A minibinder for a Kitasatospora DUF952 protein

The target, a DUF952 domain-containing protein from Kitasatospora: MILHLAPLDDWLRDPGRPYSATSLLTDGYIHCSPDEPTALAVANVFFAAAPDPLMALLIEEDRVEPMIRWEAPTGDRPPGTAPDVLFPHIYGRLNRTAVVGLEKLERGPDGRWARFLPWS

The starting binder, 68 residues long: SRDEEKVERFLEELAKRPPESPEAVREVRKRFKSLLNGSDFSASEKQDYINELLDLLEARGFFFFFFR

Folding the sequences together gives this model.
């Protein structure tokens, strides 16, 4: 199970097509996290001001049609992640059949992303 | 808008003269990236245009080289 962070509206847009993110053009892949603690750290570094609701797409690797590479961060490692963390990168548009669930990120009292909640 | 016209022209020309080599596909990606970076499009609009680009490249069999 790997996680991708996206606003709900981005996930819902154009459901007849595979899911895409602008990182496909800018970086050549879709950014994912290996686990929830890592995804939470990424959310607080890169999605601090993201519109609510911010979602985690729960992705089953074996169902992903494009190639996945597990790679070191390209810049500084996000604070709060393991020193030797590898990130799964999806090299193509994500087939929606690989997404097995959604969770909503919830902010804590300090305004930071604090946890994942089940979403229907 | 002027940004919409630029992107639409780019996609029309790509459909007429698709890339014929991996190098040409990489150039298409580079130029399209520059075009969107210079625009006022929302993230959602950029996703739509990226999808249109990828649909065209997929139809021509050079889709794989886009991600290299």
């Amino acid at each position: 199970m790997i996680l991708h962070l996206a606003p709900l509206d981005d996930w819902l847009r154009d459901p007849g097509r595979p899911y895409s993110a602008t990182s496909l053009l800018t970086d050549g892949y879709i950014h994912c996290s290996p686990d929830e603690p890592t995804a939470l750290a990424v959310a607080n570094v890169f999605f601090a001001a993201a519109p609510d609701p911010l979602m985690a797409l729960l992705i089953e690797e074996d169902r992903v049609e494009p190639m996945i590479r597990w790679e070191a961060p390209t810049g500084d490692r996000p604070p709060g992640t393991a020193p030797d963390v590898l990130f799964p990168h999806i090299y193509g548009r994500l087939n929606r059949t690989a997404v097995v669930g959604l969770e909503k990120l919830e902010r804590g009292p300090d305004g930071r992303w604090a946890r994942f909640l089940p979403w229907s | 808008s002027r940004d919409e016209e630029k992107v639409e022209r780019f996609l029309e020309e790509l459909a007429k003269r698709p890339p014929e080599s991996p190098e040409a596909v990489r150039e298409v990606r580079k130029r399209f990236k520059s075009l969107l970076n210079g625009s006022d499009f929302s993230a959602s609009e950029k996703q739509d245009y990226i999808n249109e680009l990828l649909d065209l490249l997929e139809a021509r069999g050079f889709f794989f080289f886009f991600f290299r």

The site on the target combined a nonpolar patch around Leu24 and Leu25 with a basic cluster of Arg13, Arg17 and Arg93. The binder's second helix lay against Leu25 and Thr26, its third helix faced the arginines, and its phenylalanine-rich tail reached Tyr91. All structures and binding effects described here were inferred by computation rather than observed.

Each mutant was made from the baseline, meaning the best design up to that point. Substituted residues always belong to the binder.

Mutant 1. Put simply, leucine in place of Phe32, tryptophan in place of Asp55 and tyrosine in place of Phe64 were predicted to make the binder stick far less tightly. No reliable complex emerged. Asp55 had formed salt bridges with the target's Arg17 and Arg93, which a bulky, neutral tryptophan cannot do, and Phe32 had rested against its Leu25. Either change could have been costly.

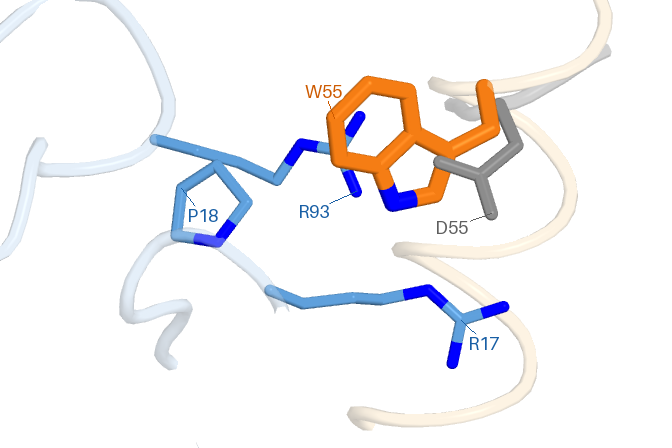
Tryptophan in place of Asp55, laid onto the baseline pose near Arg17 and Arg93, with the old side chain gray, the new one orange and target residues blue. In every panel, a dashed line is a polar contact in that particular model; the text follows the consensus of the predictions, so the two can differ.

Mutant 2. With isoleucine in place of Gln47, aspartate in place of Asn51 and leucine in place of Phe66, predicted recognition of the target was far better. Ile47 traded a hydrogen bond to the backbone of the target's Ser20 for packing against Arg13, Ser20 and Thr22. Asp51 kept asparagine's hydrogen bond to the Ser20 residue and added salt bridges with Arg13 and Arg93, despite the target's acidic Asp14 nearby. Leu66 gave up a contact with Leu25. Better packing and charge pairing plausibly shared the credit, and this became the baseline.

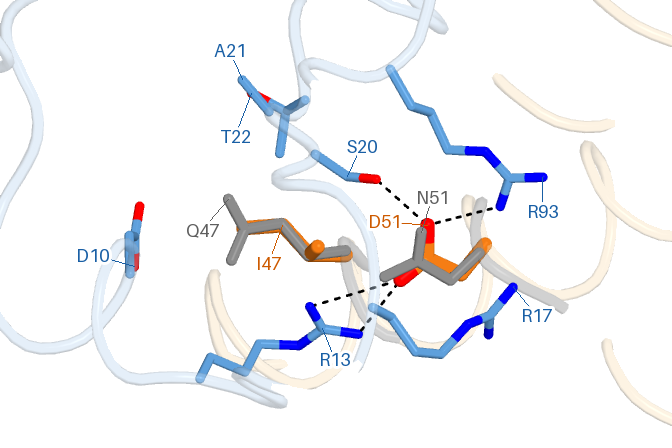
Aspartate in place of Asn51 and isoleucine in place of Gln47, with the target's Arg13, Ser20, Thr22 and Arg93.

Mutant 3. Following substitution of isoleucine for Leu53, glycine for Asp55 and leucine for Phe67, the modelled complex showed greatly impaired binding. Gly55 lost the salt bridges to the target's Arg17 and Arg93, and glycine also tends to destabilize helices, making it the likeliest cause. Leu67 lost contact with the target's Tyr91, while position 53 had hardly been involved.

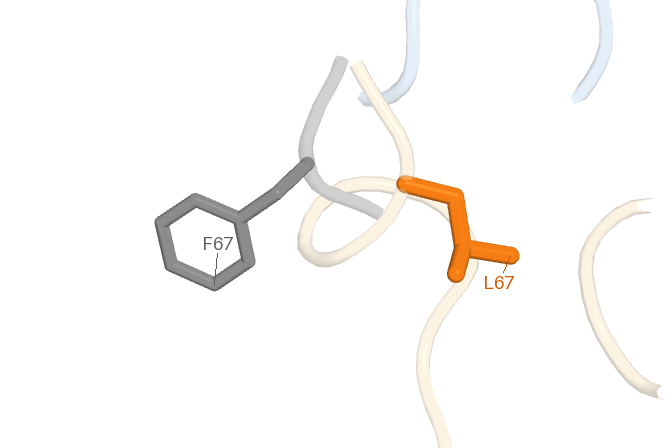
Leucine in place of Phe67, with the old binder laid onto the new pose and no target residue close enough to draw.

Mutant 4. By the model's reckoning, isoleucine in place of both Pro22 and Lys33, with alanine in place of Phe67, gave a stronger binder than the baseline. Ile33 offered a nonpolar partner for the target's Leu25 but, unlike lysine, missed Thr26. Neither Ile22 nor Ala67 touched the target steadily, so the contacts did not explain the gain. Evidently the ring at 67 and its contact with the target's Tyr91 could be spared. All three substitutions were carried forward.

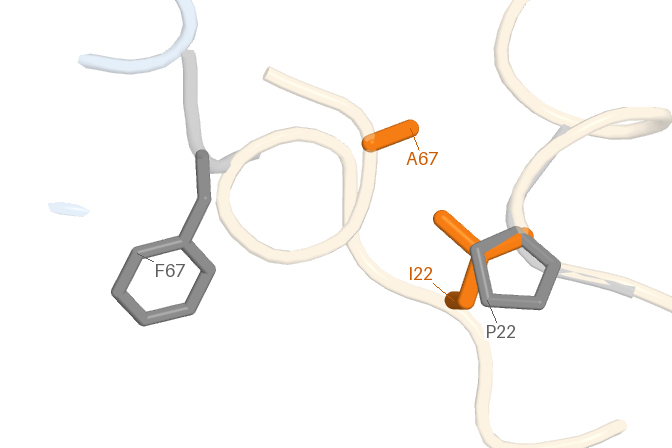
Alanine in place of Phe67 and isoleucine in place of Pro22, with the old binder laid onto the new pose and no target residue within drawing range.

Mutant 5. Leucine in place of Phe32, valine in place of Leu36 and serine in place of Asp48 were expected to make the binder stick less tightly. Leu32 still met the target's Leu25, though with a smaller side chain, and Val36 lost what had been only a glancing contact there. Ser48 gave up a salt bridge with the target's Arg13. Thinner cover over Leu25 was one possible cause.

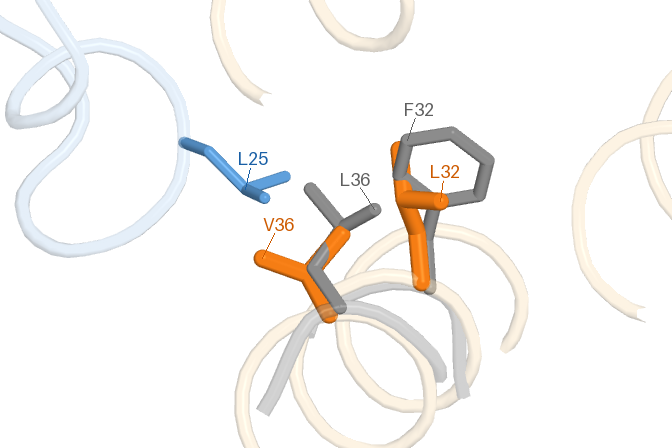
Leucine in place of Phe32 and valine in place of Leu36, beside the target's Leu25.

Mutant 6. In the mutant with methionine in place of Ile33, leucine in place of Ile50 and isoleucine in place of Leu54, computed recognition was far poorer. Met33 kept its contact with the target's Leu25, but Leu50 no longer reached Thr22 and Ile54 no longer reached Leu24. The binder's Asp51 also lost its salt bridge to Arg13. Leucine and isoleucine differ only in branching, which suggested that shape mattered here as well as hydrophobicity.

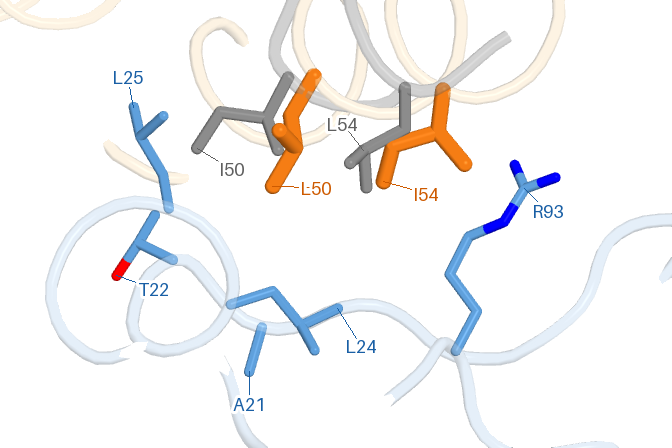
Leucine in place of Ile50 and isoleucine in place of Leu54, with the target's Thr22, Leu24, Leu25 and Arg93.

Mutant 7. After phenylalanine replaced Arg29, alanine replaced Ile33 and leucine replaced Phe65, predicted binding was severely impaired. Arg29 had donated hydrogen bonds to the target backbone at Leu25 and Thr26, near the end of a helix, where carbonyl oxygens often lack partners. Phe29 could only lean against Leu25. Ala33 offered that leucine less surface, and Leu65 lost the target's Tyr91, so several losses coincided.

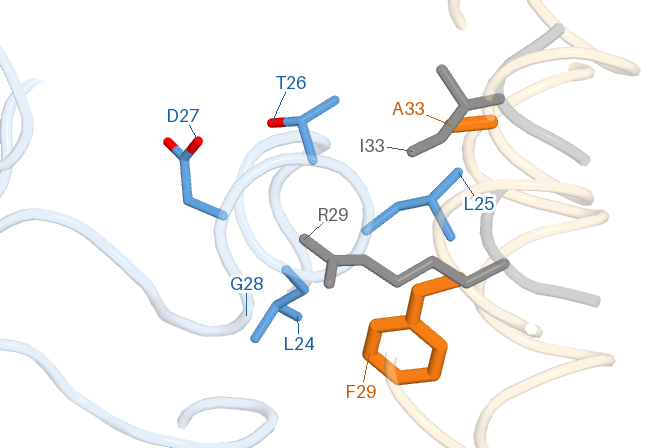
Phenylalanine in place of Arg29 and alanine in place of Ile33, along the target's Leu24 to Gly28.

Mutant 8. The model rated asparagine in place of Arg29, lysine in place of Phe32 and phenylalanine in place of Ile47 far below the baseline for binding. It could not place the binder with confidence. Asparagine was probably too short for arginine's hydrogen bonds, lysine brought charge toward the target's Leu25, and a ring may have crowded the space by its Arg13, Ser20 and Thr22.

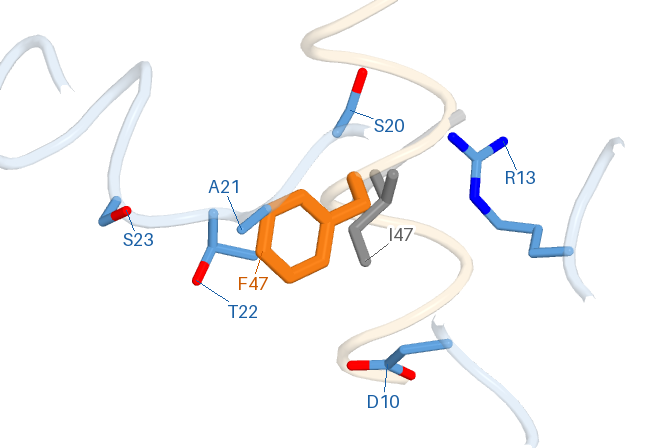
Phenylalanine in place of Ile47, laid onto the baseline pose near the target's Arg13, Ser20 and Thr22.

Mutant 9. Lysine in place of Ile50, histidine in place of Asp55 and aspartate in place of Glu58 were predicted to loosen binding greatly. No dependable pose was found. Ile50 had fitted against the target's Thr22 and Leu25, an unpromising place for a charge. Histidine removed an acid from beside its Arg17 and Arg93, and the shorter Asp58 may have struggled to reach Arg93.

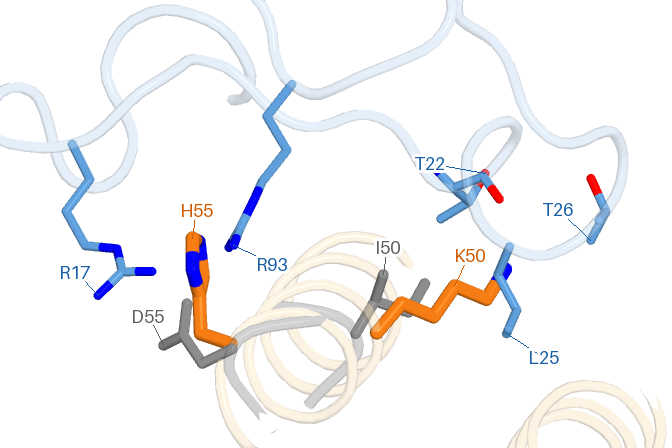
Lysine in place of Ile50 and histidine in place of Asp55, laid onto the baseline pose near the target's Arg17, Thr22, Leu25 and Arg93.

Mutant 10. With glutamate in place of Leu36, leucine in place of Ile47 and glutamate in place of Asp51, modelled recognition was much poorer. Yet Glu51 formed salt bridges with all three arginines of the target's cluster, although the backbone hydrogen bond to Arg93 disappeared. Leu47 touched the target's Ala21 instead of Ser20, and Glu36 only grazed Leu25. These contacts did not explain so large a drop; an extra salt bridge was no guarantee of improvement.

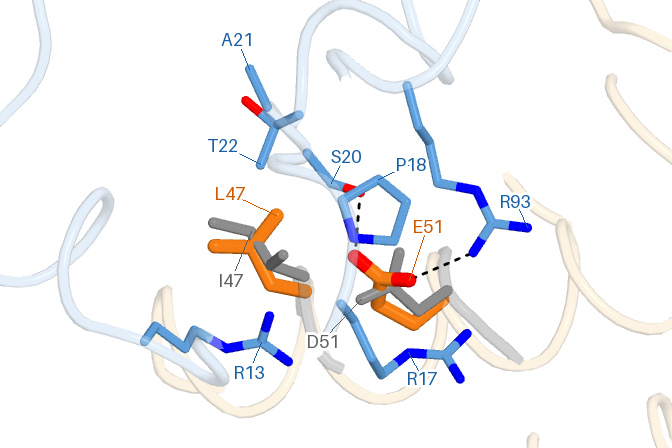
Glutamate in place of Asp51 and leucine in place of Ile47, with the target's Arg13, Arg17, Ser20, Ala21 and Arg93.

Mutant 11. Following substitution of glutamine for Arg29, alanine for Asp51 and histidine for Phe65, computed binding was badly impaired. The binder's position became uncertain. Alanine could make none of Asp51's side-chain bonds to the target's Arg13, Ser20 and Arg93. The other substitutions put at risk the hydrogen bonds to the target backbone and the contact with its Tyr91.

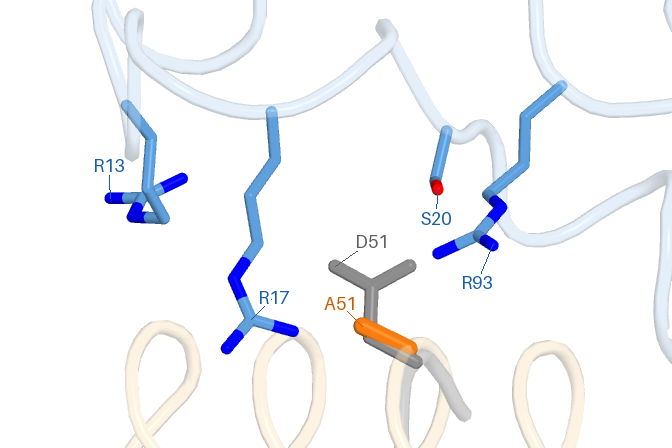
Alanine in place of Asp51, with the target's Arg13, Arg17, Ser20 and Arg93.

Mutant 12. By the model's reckoning, alanine in place of Glu23, serine in place of Asp48 and methionine in place of Phe64 made a stronger binder than the baseline. Ala23 stayed clear of the target. Ser48, also present in mutant 5, this time hydrogen-bonded to the target's Arg13, replacing the salt bridge. Met64 still touched Leu25, and the tail gained contacts: its Phe65 met the target's Gly28, and its Arg68 engaged the target's Tyr29 and Asp27 backbone. Flexible methionine may have let the tail settle, though no substitution was tested alone. This became the baseline.

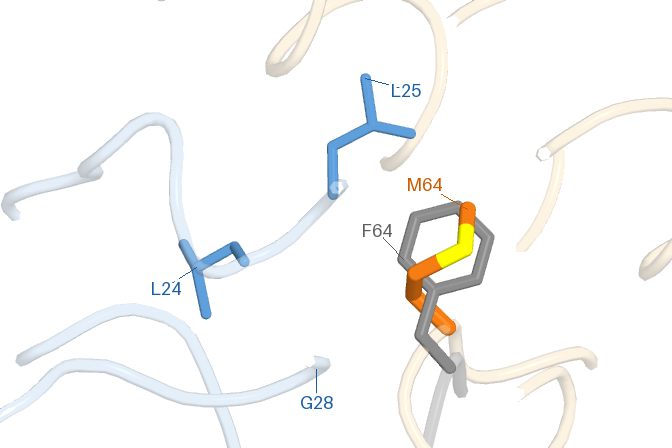
Methionine in place of Phe64, beside the target's Leu24, Leu25 and Gly28.

Mutant 13. Put simply, glutamate in place of Ile47, arginine in place of Asp51 and alanine in place of Phe65 were expected to make the binder stick much less tightly. No convincing complex formed. Arginine reversed the charge facing the target's Arg13 and Arg93, presumably turning attraction into repulsion. The other substitutions removed nonpolar side chains that had lain against its Arg13, Ser20, Gly28 and Tyr91.

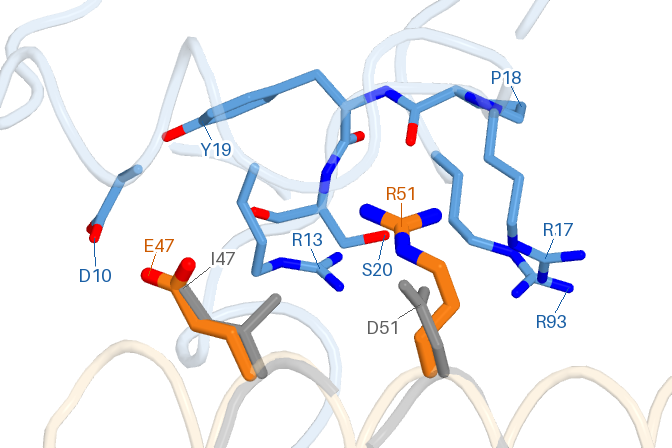
Arginine in place of Asp51 and glutamate in place of Ile47, laid onto the baseline pose near the target's Arg13, Arg17, Ser20 and Arg93.

Mutant 14. With proline in place of Ser44, valine in place of Ile47 and glycine in place of Leu54, predicted recognition was far poorer. The docking was unresolved. Glycine removed the side chain that had spanned the target's Leu24 and Arg93, and valine shortened the one meeting Arg13 and Ser20. Ser44 had only brushed the target, but proline and glycine might both have disturbed the third helix.

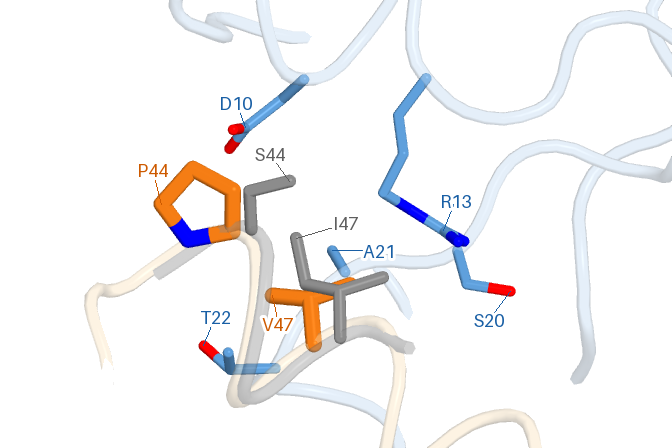
Valine in place of Ile47 and proline in place of Ser44, laid onto the baseline pose near the target's Arg13, Ser20 and Thr22.

Mutant 15. After leucine replaced Ile33, tryptophan replaced Asp51 and alanine replaced Phe65, the modelled complex showed a large loss of binding. Trp51 lay against the target's Arg17, Pro18, Ser20 and Arg93 without aspartate's polar bonds. The binder shifted, its Arg29 lost both hydrogen bonds to the target backbone, and positions 32, 33 and 65 disengaged. New contacts with the target's Leu25 apparently could not compensate.

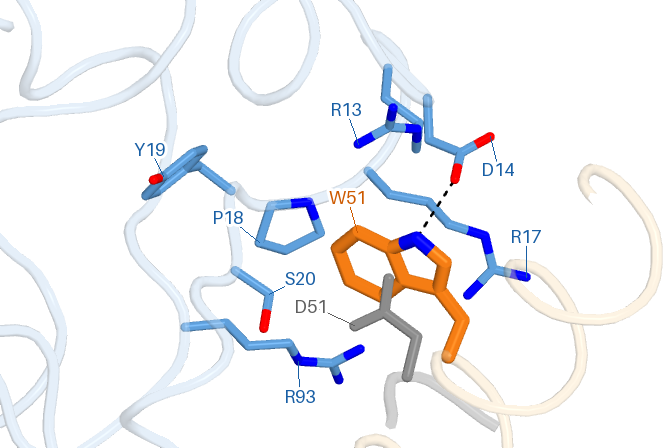
Tryptophan in place of Asp51, with the target's Arg17, Pro18, Ser20 and Arg93.

Mutant 16. The model judged lysine in place of Asp51, glutamate in place of Asp55 and phenylalanine in place of Arg68 to give a far weaker binder. No trustworthy pose resulted. Lysine again set a positive charge against the target's arginines, while Glu55 kept its charge but was longer. Phenylalanine could not reproduce Arg68's hydrogen bonding to the target's Tyr91 and Asp27 backbone.

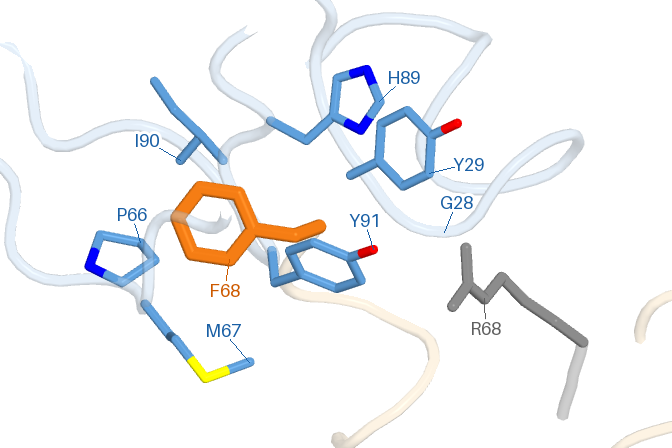
Phenylalanine in place of Arg68, laid onto the baseline pose near the target's Gly28, Tyr29 and Tyr91.

Mutant 17. Glutamate in place of Ile47, methionine in place of Ile50 and glutamine in place of Leu54 were predicted to weaken the binder's hold sharply. It had no well-defined placement. The original residues formed a nonpolar stripe along the third helix, touching the target's Arg13, Ser20, Thr22, Leu24, Leu25 and Arg93. Making both ends polar probably spoiled that fit, even with an arginine near the new glutamate.

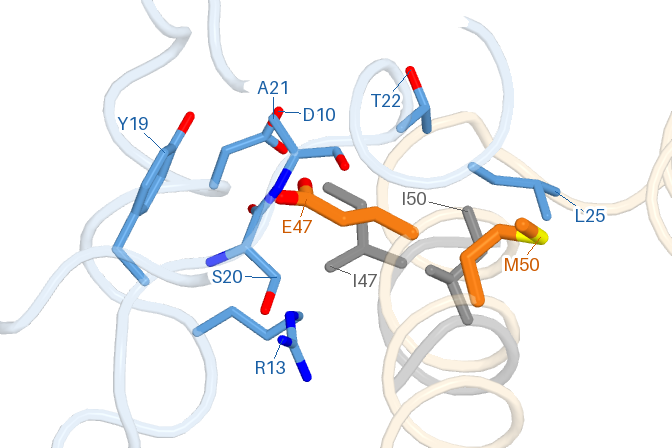
Glutamate in place of Ile47 and methionine in place of Ile50, laid onto the baseline pose near the target's Arg13, Ser20, Thr22 and Leu25.

Mutant 18. With phenylalanine in place of Ile33, arginine in place of Lys46 and glutamine in place of Arg68, computed recognition was much poorer. Gln68 lost arginine's hold on the target's Asp27, Tyr29 and Tyr91, keeping only faint contact with the surface. Phe33 reached Thr26 as well as Leu25, but the binder's Arg29 lost its bond to Thr26, and its Asp51 lost the salt bridge to Arg13. Position 46 made no steady contact either way.

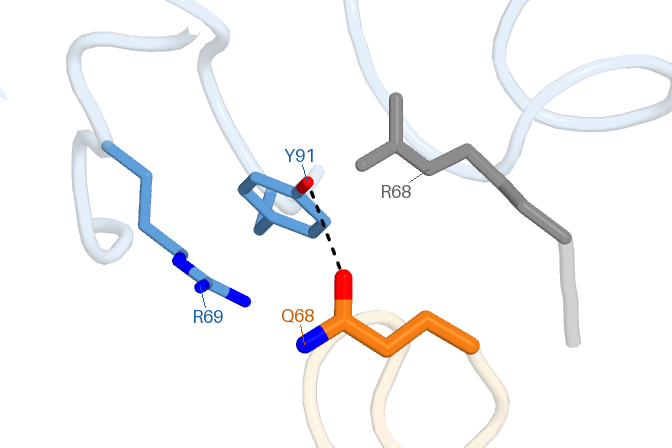
Glutamine in place of Arg68, with the old binder laid onto the new pose beside the target's Arg69 and Tyr91.

Mutant 19. Following substitution of glutamate for Ala24, aspartate for Met64 and glutamine for Arg68, predicted binding was greatly impaired. Asp64 left the target's Leu25, as might be expected of a charged group, and Gln68 made no steady contact. The binder's Phe65 also lost Gly28 and Tyr91. With position 24 away from the interface, loss of these tail contacts was the likeliest explanation.

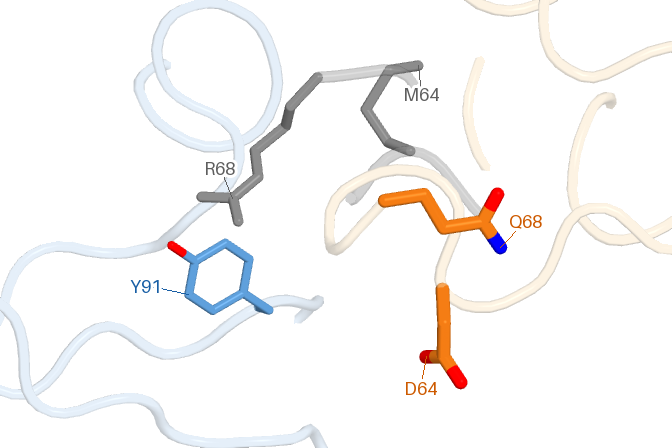
Glutamine in place of Arg68 and aspartate in place of Met64, with the old binder laid onto the new pose near the target's Tyr91.

The best design overall was mutant 12, which included the substitutions of mutants 2 and 4. It had a confidently modelled interface and was predicted to bind far better than the starting binder.

Its sequence: SRDEEKVERFLEELAKRPPESIAAVREVRKRFISLLNGSDFSASEKISYIDELLDLLEARGFFMFLAR

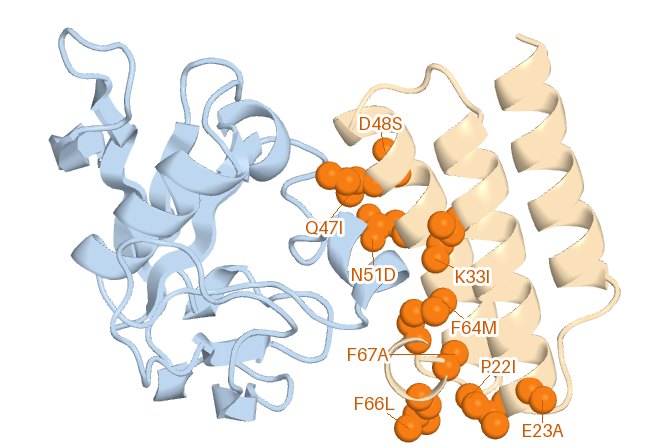
The final complex, with the target pale blue, the binder pale orange and side chains that differ from the start as orange spheres.

Because substitutions always came in threes, preferences at single positions remained inferences. Opposite the target's arginines, the predictions favored aspartates at binder positions 51 and 55 and glutamate at 58, with serine acceptable at 48. Beside these acids they favored a closely fitted stripe of Ile47, Ile50 and Leu54, and around the target's Leu25, the nonpolar Phe32, Ile33 and Met64. The binder's Arg29 and Arg68 supplied hydrogen bonds to the target backbone and its Phe65 met Tyr91, while positions 66 and 67 needed no aromatic ring.

The predictions disfavored designs with a positive or bulky residue at 51, no acid at 55, charged side chains in place of those covering Leu25, glycine in the third helix, or a replacement for either of those two arginines. Even mutants with conservative exchanges in the stripe fared poorly, so this target appeared to want the right side-chain shape as much as the right chemistry.